The target is a bacterial PadR family transcriptional regulator.

Target sequence: MEDLERQLKRGTLEMILLHMLAEEPRYGYELVSQLDERTGGAFSMKEGTLYPVLYRLEDRGLIEAEWSQPQRGVPRKYYRRTDAGTRHLEELRAQWSAFVDSVERLLASSGPARASDRSD

Starting nanobody, numbered sequentially along its chain: QVQLQESGGGLVQPGGSLRLSCAASGFTFSILPMRWYRQAPGEEREFVAFINDNGKFINYADSVKGRFTISRDNGKNTLYLQMNSLKPEDTAVYFCVADFMDGALSWGQGTQVTVSS

In silico complex, binder last:
Amino acid sequence: MEDLERQLKRGTLEMILLHMLAEEPRYGYELVSQLDERTGGAFSMKEGTLYPVLYRLEDRGLIEAEWSQPQRGVPRKYYRRTDAGTRHLEELRAQWSAFVDSVERLLASSGPARASDRSD
Amino acid sequence: QVQLQESGGGLVQPGGSLRLSCAASGFTFSILPMRWYRQAPGEEREFVAFINDNGKFINYADSVKGRFTISRDNGKNTLYLQMNSLKPEDTAVYFCVADFMDGALSWGQGTQVTVSS
Repeated sequence: MEDLERQLKRGTLEMILLHMLAEEPRYGYELVSQLDERTGGAFSMKEGTLYPVLYRLEDRGLIEAEWSQPQRGVPRKYYRRTDAGTRHLEELRAQWSAFVDSVERLLASSGPARASDRSD
Repeated sequence: QVQLQESGGGLVQPGGSLRLSCAASGFTFSILPMRWYRQAPGEEREFVAFINDNGKFINYADSVKGRFTISRDNGKNTLYLQMNSLKPEDTAVYFCVADFMDGALSWGQGTQVTVSS
């Protein structure tokens, strides 16, 4: 039960991050807080899980980032989505929709009642 | 399990130098920014220095700028703090900190630096 939820979060996190960065560029800490707020806690991230995903997205050229140097406090990383990231989001959303549709079809099937459903 | 182990602290005279090391394990050191903090007796922990993952973006507290140098060796999973021109007010426990960039920090146990004659 807990393992399924964690797997779903892990499998959708890149898509969600790319989506959120389409709305506007953001700092990494804003993504953590907004994920929690906008999902009512349903998509709360364990500490230390978000940045490796952002790092991989940056390494793949799907987002870009720069460090800001505030007058006080520590530097923070500011992210924006690239054109490649936009295209990748479109692909991910299509894959997600296709997967969900397939699962829902199987779950909605009562099943052919007995053993005679075969060979088409 | 994040593990951060500082070393290199000790007693040094004013004007002297020390090099702190922090051995890191239990996470991918090369992708995380790292920090040094310090805490003097009876005081709150104070930011000292910041270094990003590849070492190209660095920031210091004003009180140590020009005297301290943060660096890292991603091949050895080690963070460093070179401290020169040490002053009595630099006396503190120095902490290595892993910054997960989401508000979460992991702290080492600290190493004592004492600057006195």

All structures and outcomes described here are computed predictions, not measurements, and real binding may differ.

## Methionine at 31

What does methionine in place of Ile31 do in the binder's CDR1 loop? The predicted effect is positive, and this becomes the working design. Like isoleucine, methionine lies against the target's Pro52 and Tyr55, but it trades a backbone hydrogen bond to target Tyr51 for packing on that residue.

Nearby, the binder's Thr28 gains a backbone hydrogen bond to Tyr51, its Phe100 replaces its Met101 against Tyr51, and its Asp53 loses a hydrogen bond to Tyr55. A longer, unbranched side chain probably spreads more easily over this patch of rings.

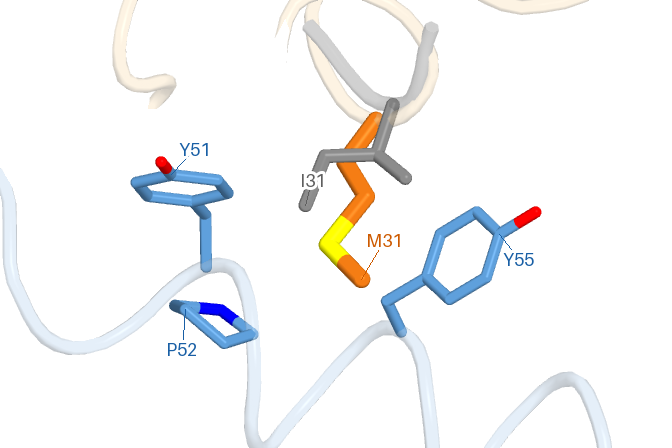
Methionine (orange) in place of Ile31 (gray), with the target's Tyr51, Pro52 and Tyr55 in blue. These views use one predicted model apiece and draw its polar contacts as dashes; a bond that most other predictions lack is treated as absent in the text.

## Serine at 57

How does serine in place of Phe57, in CDR2, fare? It is computed to be strongly unfavorable, and no reliable binding pose emerges. Phenylalanine rests on the target's Trp67, Gln69 and Pro75, a largely nonpolar contact that a small, polar serine probably cannot supply.

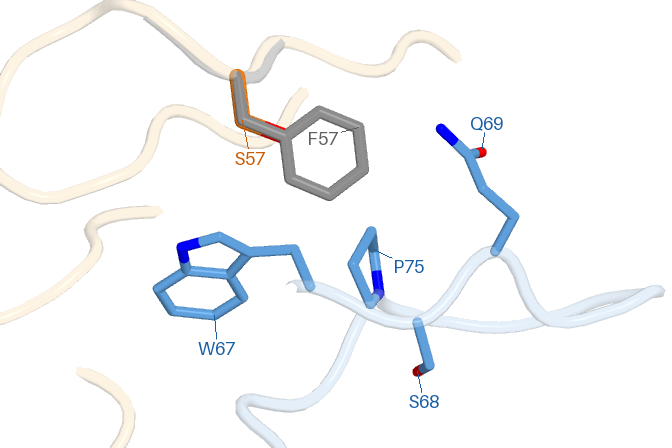
Serine in place of Phe57, laid onto the earlier pose beside target Trp67, Gln69 and Pro75.

## Glycine at 102

What follows from glycine in place of Asp102, in CDR3? The predicted effect is strongly negative, leaving the binder's placement uncertain. Aspartate touches the target's Val32 and hydrogen-bonds to the backbone of its Gly48. Glycine has no side chain for either role and may also loosen the loop.

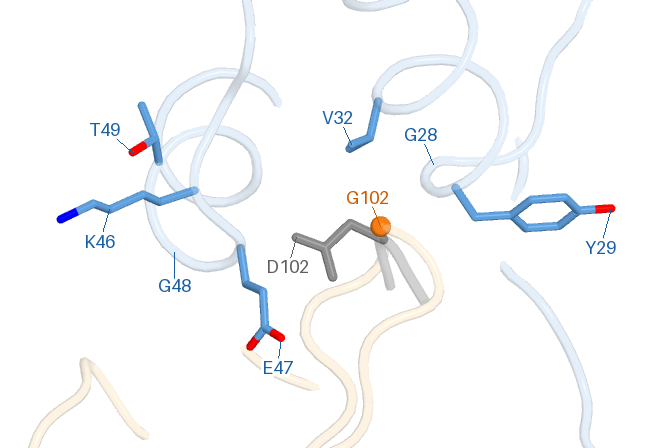
Glycine in place of Asp102, near target Tyr29, Val32 and Gly48.

## Serine at 100

What about serine in place of Phe100, also in CDR3? This mutation is computed to be highly unfavorable, with no dependable model of the complex. The phenyl ring covers the target's Gly48 and Tyr51. Glycine leaves backbone exposed for a flat ring to lie on, and serine is probably too small and polar to substitute.

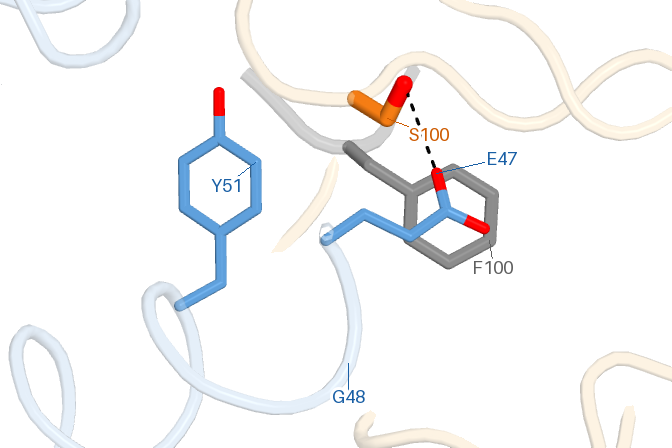
Serine in place of Phe100, with target Glu47, Gly48 and Tyr51.

## Serine at 32

How does the design respond to serine in place of Leu32, in CDR1? The predicted effect is sharply negative, and the binder cannot be placed with confidence. Leucine is one of several nonpolar side chains around the target's Tyr51, so serine may leave a gap in that cluster.

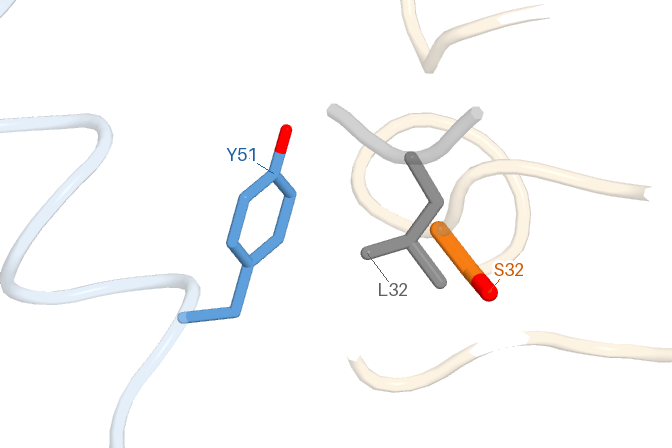
Serine in place of Leu32, beside target Tyr51.

## Valine at 103

What happens with valine in place of Gly103, in CDR3? The change is computed to be very unfavorable. Glycine only grazes the target's Tyr29, whereas valine presses on Tyr29 and Val32, and the binder's Met101 gains contacts with target Gly28, Leu50 and Tyr51.

However, Met101 loses its backbone hydrogen bond with Tyr29, binder Thr28 loses its bond to Tyr51, and binder Phe100 leaves target Gly48. The added bulk seems to shift the interface, at a cost the new packing does not repay.

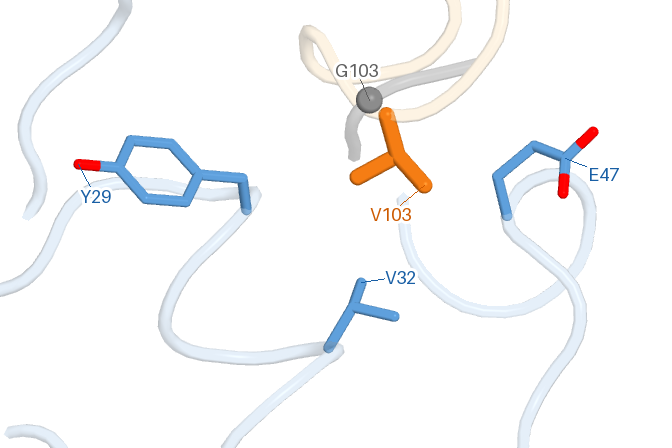
Valine in place of Gly103, with target Tyr29, Val32 and Glu47.

## Leucine at 28

What comes of leucine in place of Thr28, in CDR1? The predicted effect is about neutral, so threonine stays. Leucine keeps the hydrogen bond to the target's Tyr51, which comes from the binder's backbone and needs no threonine hydroxyl. It adds packing on target Tyr51 and Pro52, without evident benefit.

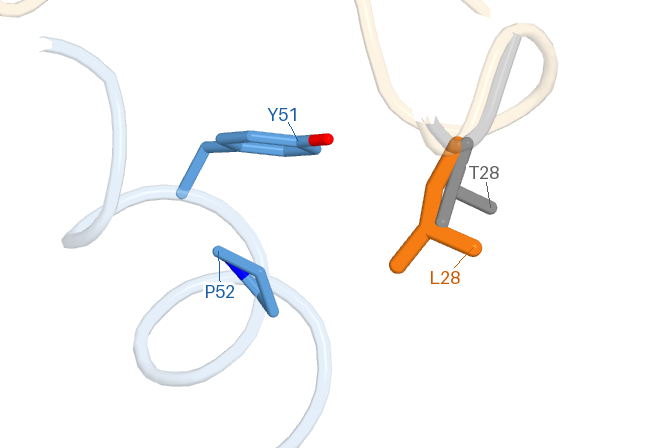
Leucine in place of Thr28, with target Tyr51 and Pro52.

## Valine at 33

How does valine in place of Pro33, in CDR1, turn out? It is computed to be strongly unfavorable. Both residues touch the target's Trp67, but the binder's Thr28, Met31 and Leu32 all lose their interactions with target Tyr51, even as its Met101 gains Tyr51 and Arg76. Proline's rigid ring probably holds CDR1 in shape.

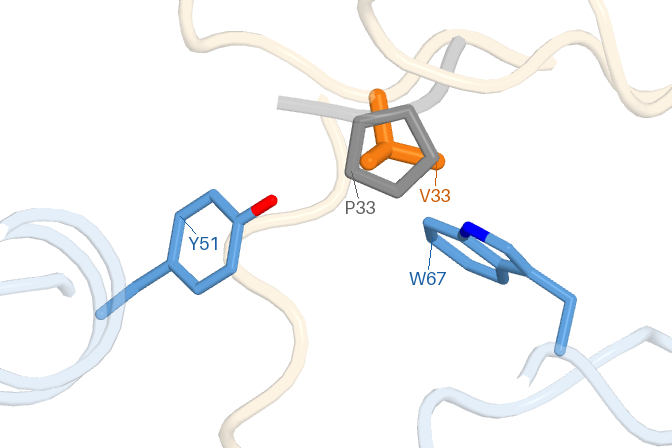
Valine in place of Pro33, with target Tyr51 and Trp67.

## Leucine at 30

What does leucine in place of Ser30 bring to CDR1? The predicted effect is negative by a wide margin. Either residue merely brushes the target's Tyr55, so local contacts do not explain it.

Elsewhere, the backbone hydrogen bond to target Tyr51 passes from binder Thr28 to Met31, and binder Pro33 and Met101 replace Phe100 against that tyrosine. Met101 also loses its backbone bond with target Tyr29. This rearrangement may be responsible.

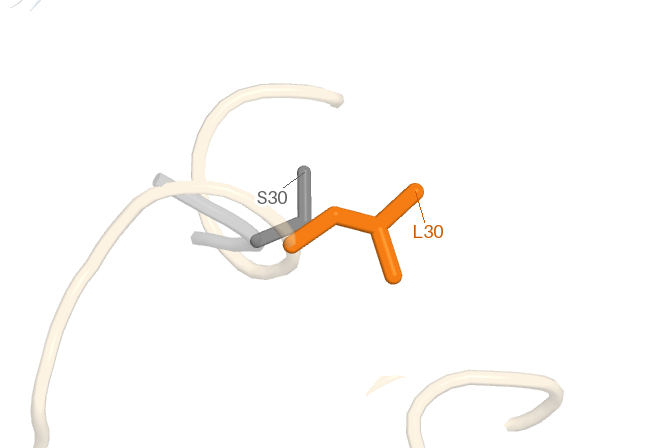
Leucine in place of Ser30, with no target residue close enough to draw.

## Glutamine at 100

Where does glutamine in place of Phe100, in CDR3, lead? The result is computed to be highly unfavorable, and the pose is unreliable. Glutamine is longer than serine, yet it too appears unable to replace the ring on target Gly48 and Tyr51. This suggests a need for broad nonpolar surface rather than reach alone.

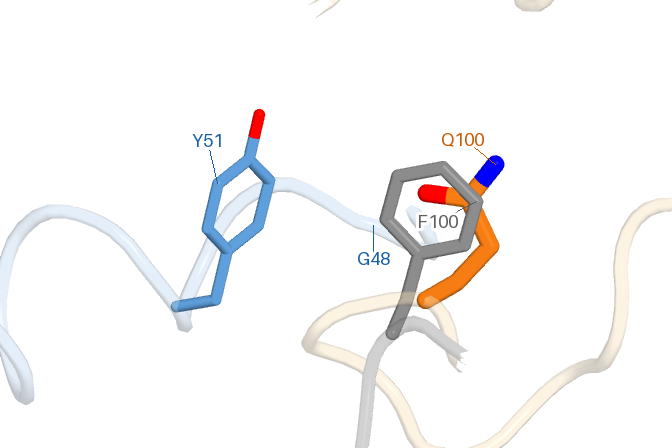
Glutamine in place of Phe100, laid onto the earlier pose beside target Gly48 and Tyr51.

## Phenylalanine at 101

What is the effect of phenylalanine in place of Met101, in CDR3? It is predicted to be strongly negative. Phenylalanine retains the backbone hydrogen bond with target Tyr29 and the contact with Lys77, and adds the target's Tyr51 and Trp67. These contacts do not account for the outcome, though a rigid ring may fit less comfortably than flexible methionine.

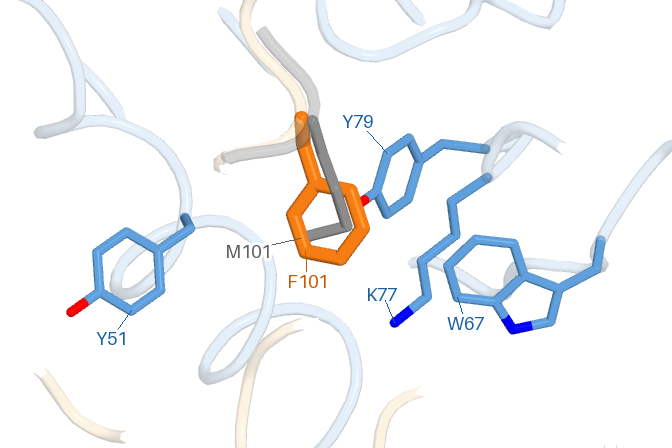
Phenylalanine in place of Met101, among target Tyr51, Trp67, Lys77 and Tyr79.

## Serine at 103

How does serine in place of Gly103, in CDR3, compare with the working design? It is computed to be very unfavorable and yields no trustworthy pose. Glycine hardly meets the target's Tyr29, yet neither serine nor valine can stand in for it. The loop may need glycine's small size or backbone freedom.

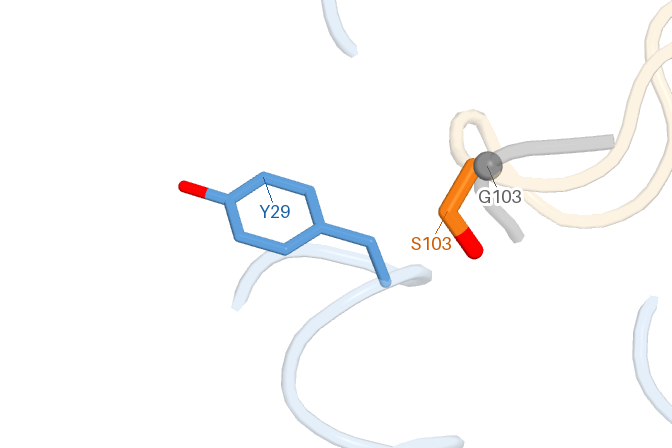
Serine in place of Gly103, beside target Tyr29.

## Asparagine at 57

What happens with asparagine in place of Phe57, in CDR2? The predicted effect is sharply negative, with the arrangement of the complex left in doubt. As with serine, a polar group seems a poor replacement for the nonpolar surface facing the target's Trp67 and Pro75.

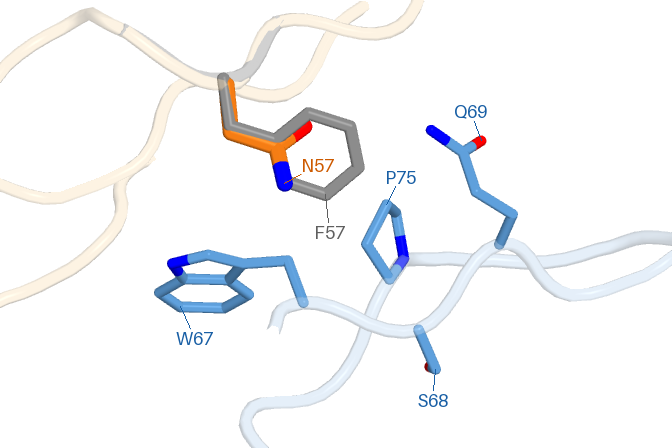
Asparagine in place of Phe57, laid onto the earlier pose beside target Trp67, Gln69 and Pro75.

## Valine at 57

What about valine in place of Phe57, in CDR2? This mutation is computed to be favorable and joins Met31 in the working design. Valine keeps the contacts with the target's Trp67 and Pro75 while giving up Gln69.

The binder also engages more of the neighboring target loop. Its Phe47 meets target Gly73, its Asn59 hydrogen-bonds to that glycine's backbone, and its Asp62 forms a salt bridge with target Arg72. A smaller side chain that remains nonpolar may let this loop settle closer.

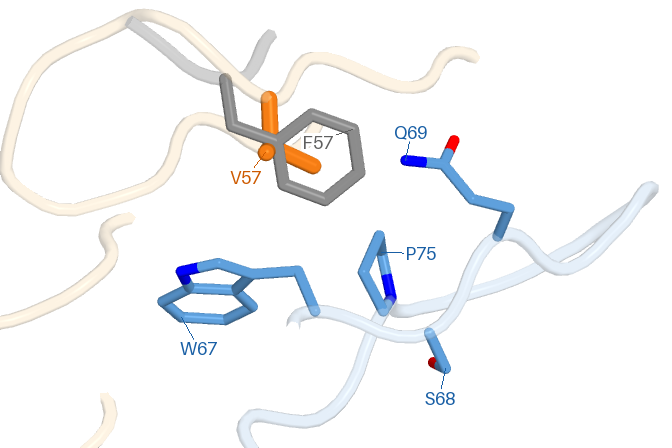
Valine in place of Phe57, with target Trp67, Gln69 and Pro75.

## Tyrosine at 52

How does tyrosine in place of Asn52, in CDR2, fare? The predicted effect is strongly negative, and no convincing pose is found. Asparagine already sits against the target's Trp67, so there may be no room for a large ring.

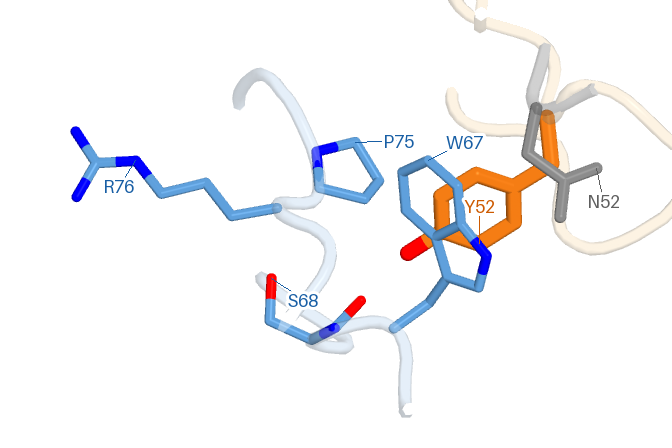
Tyrosine in place of Asn52, laid onto the earlier pose near target Trp67, Pro75 and Arg76.

## Methionine at 32

What does methionine in place of Leu32 do in CDR1? It is computed to be unfavorable. Methionine still contacts the target's Tyr51, but binder Thr28 loses its backbone hydrogen bond to that residue. Together with the larger penalty for serine, this suggests that nonpolar character matters here and that leucine's branched shape helps position the loop.

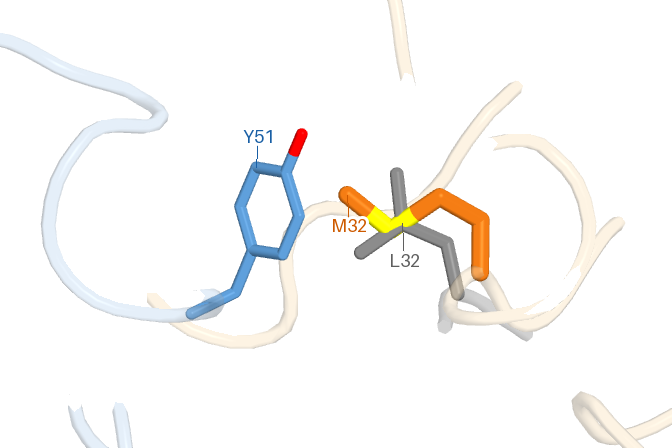
Methionine in place of Leu32, beside target Tyr51.

## Methionine at 35

What follows from methionine in place of Arg35, in CDR1? The prediction is essentially unchanged, and arginine stays. Both side chains lean on the target's Val74, which suggests that arginine contributes through its hydrocarbon portion more than its charge.

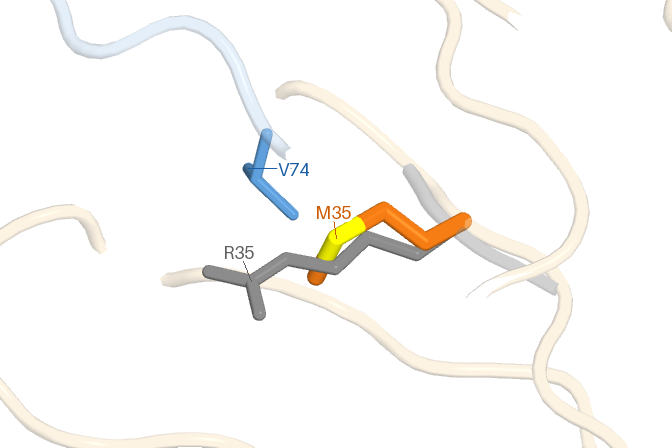
Methionine in place of Arg35, beside target Val74.

## What the predictions favor

The best design carries methionine in place of Ile31 and valine in place of Phe57. It is computed to be far more favorable than the start, with a confidently modelled interface.

Final sequence: QVQLQESGGGLVQPGGSLRLSCAASGFTFSMLPMRWYRQAPGEEREFVAFINDNGKVINYADSVKGRFTISRDNGKNTLYLQMNSLKPEDTAVYFCVADFMDGALSWGQGTQVTVSS

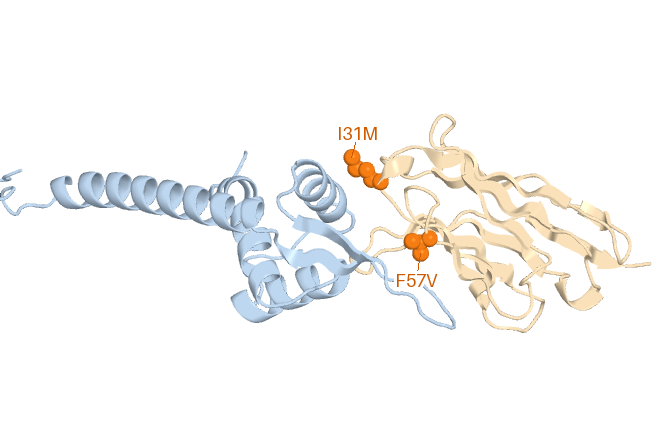
The final complex, with the target pale blue, the binder pale orange, and binder Met31 and Val57 as orange spheres.

The predictions favor nonpolar cover on two target patches. Around the target's Tyr51, they prefer a binder with flexible methionine at 31, leucine at 32 and phenylalanine at 100, accompanied by a backbone hydrogen bond from 28. Along the target's Trp67, Val74 and Pro75, they prefer proline at 33, compact asparagine at 52 and small, nonpolar valine at 57. The binder's Phe47, Phe50, Asn59 and Asp62 extend this surface, though none was varied.

In CDR3, they favor methionine at 101 with its backbone bonded to target Tyr29, aspartate at 102 bonded to the backbone of target Gly48, and glycine at 103. Binder positions 28 and 35 tolerate leucine and methionine, respectively.

They disfavor polar replacements at 32, 57 and 100, extra bulk at 30, 52, 101 and 103, and removal of Pro33 or Asp102. Added contacts alone are a poor guide, especially when they displace the backbone hydrogen bonds or the packing around the target's Tyr51.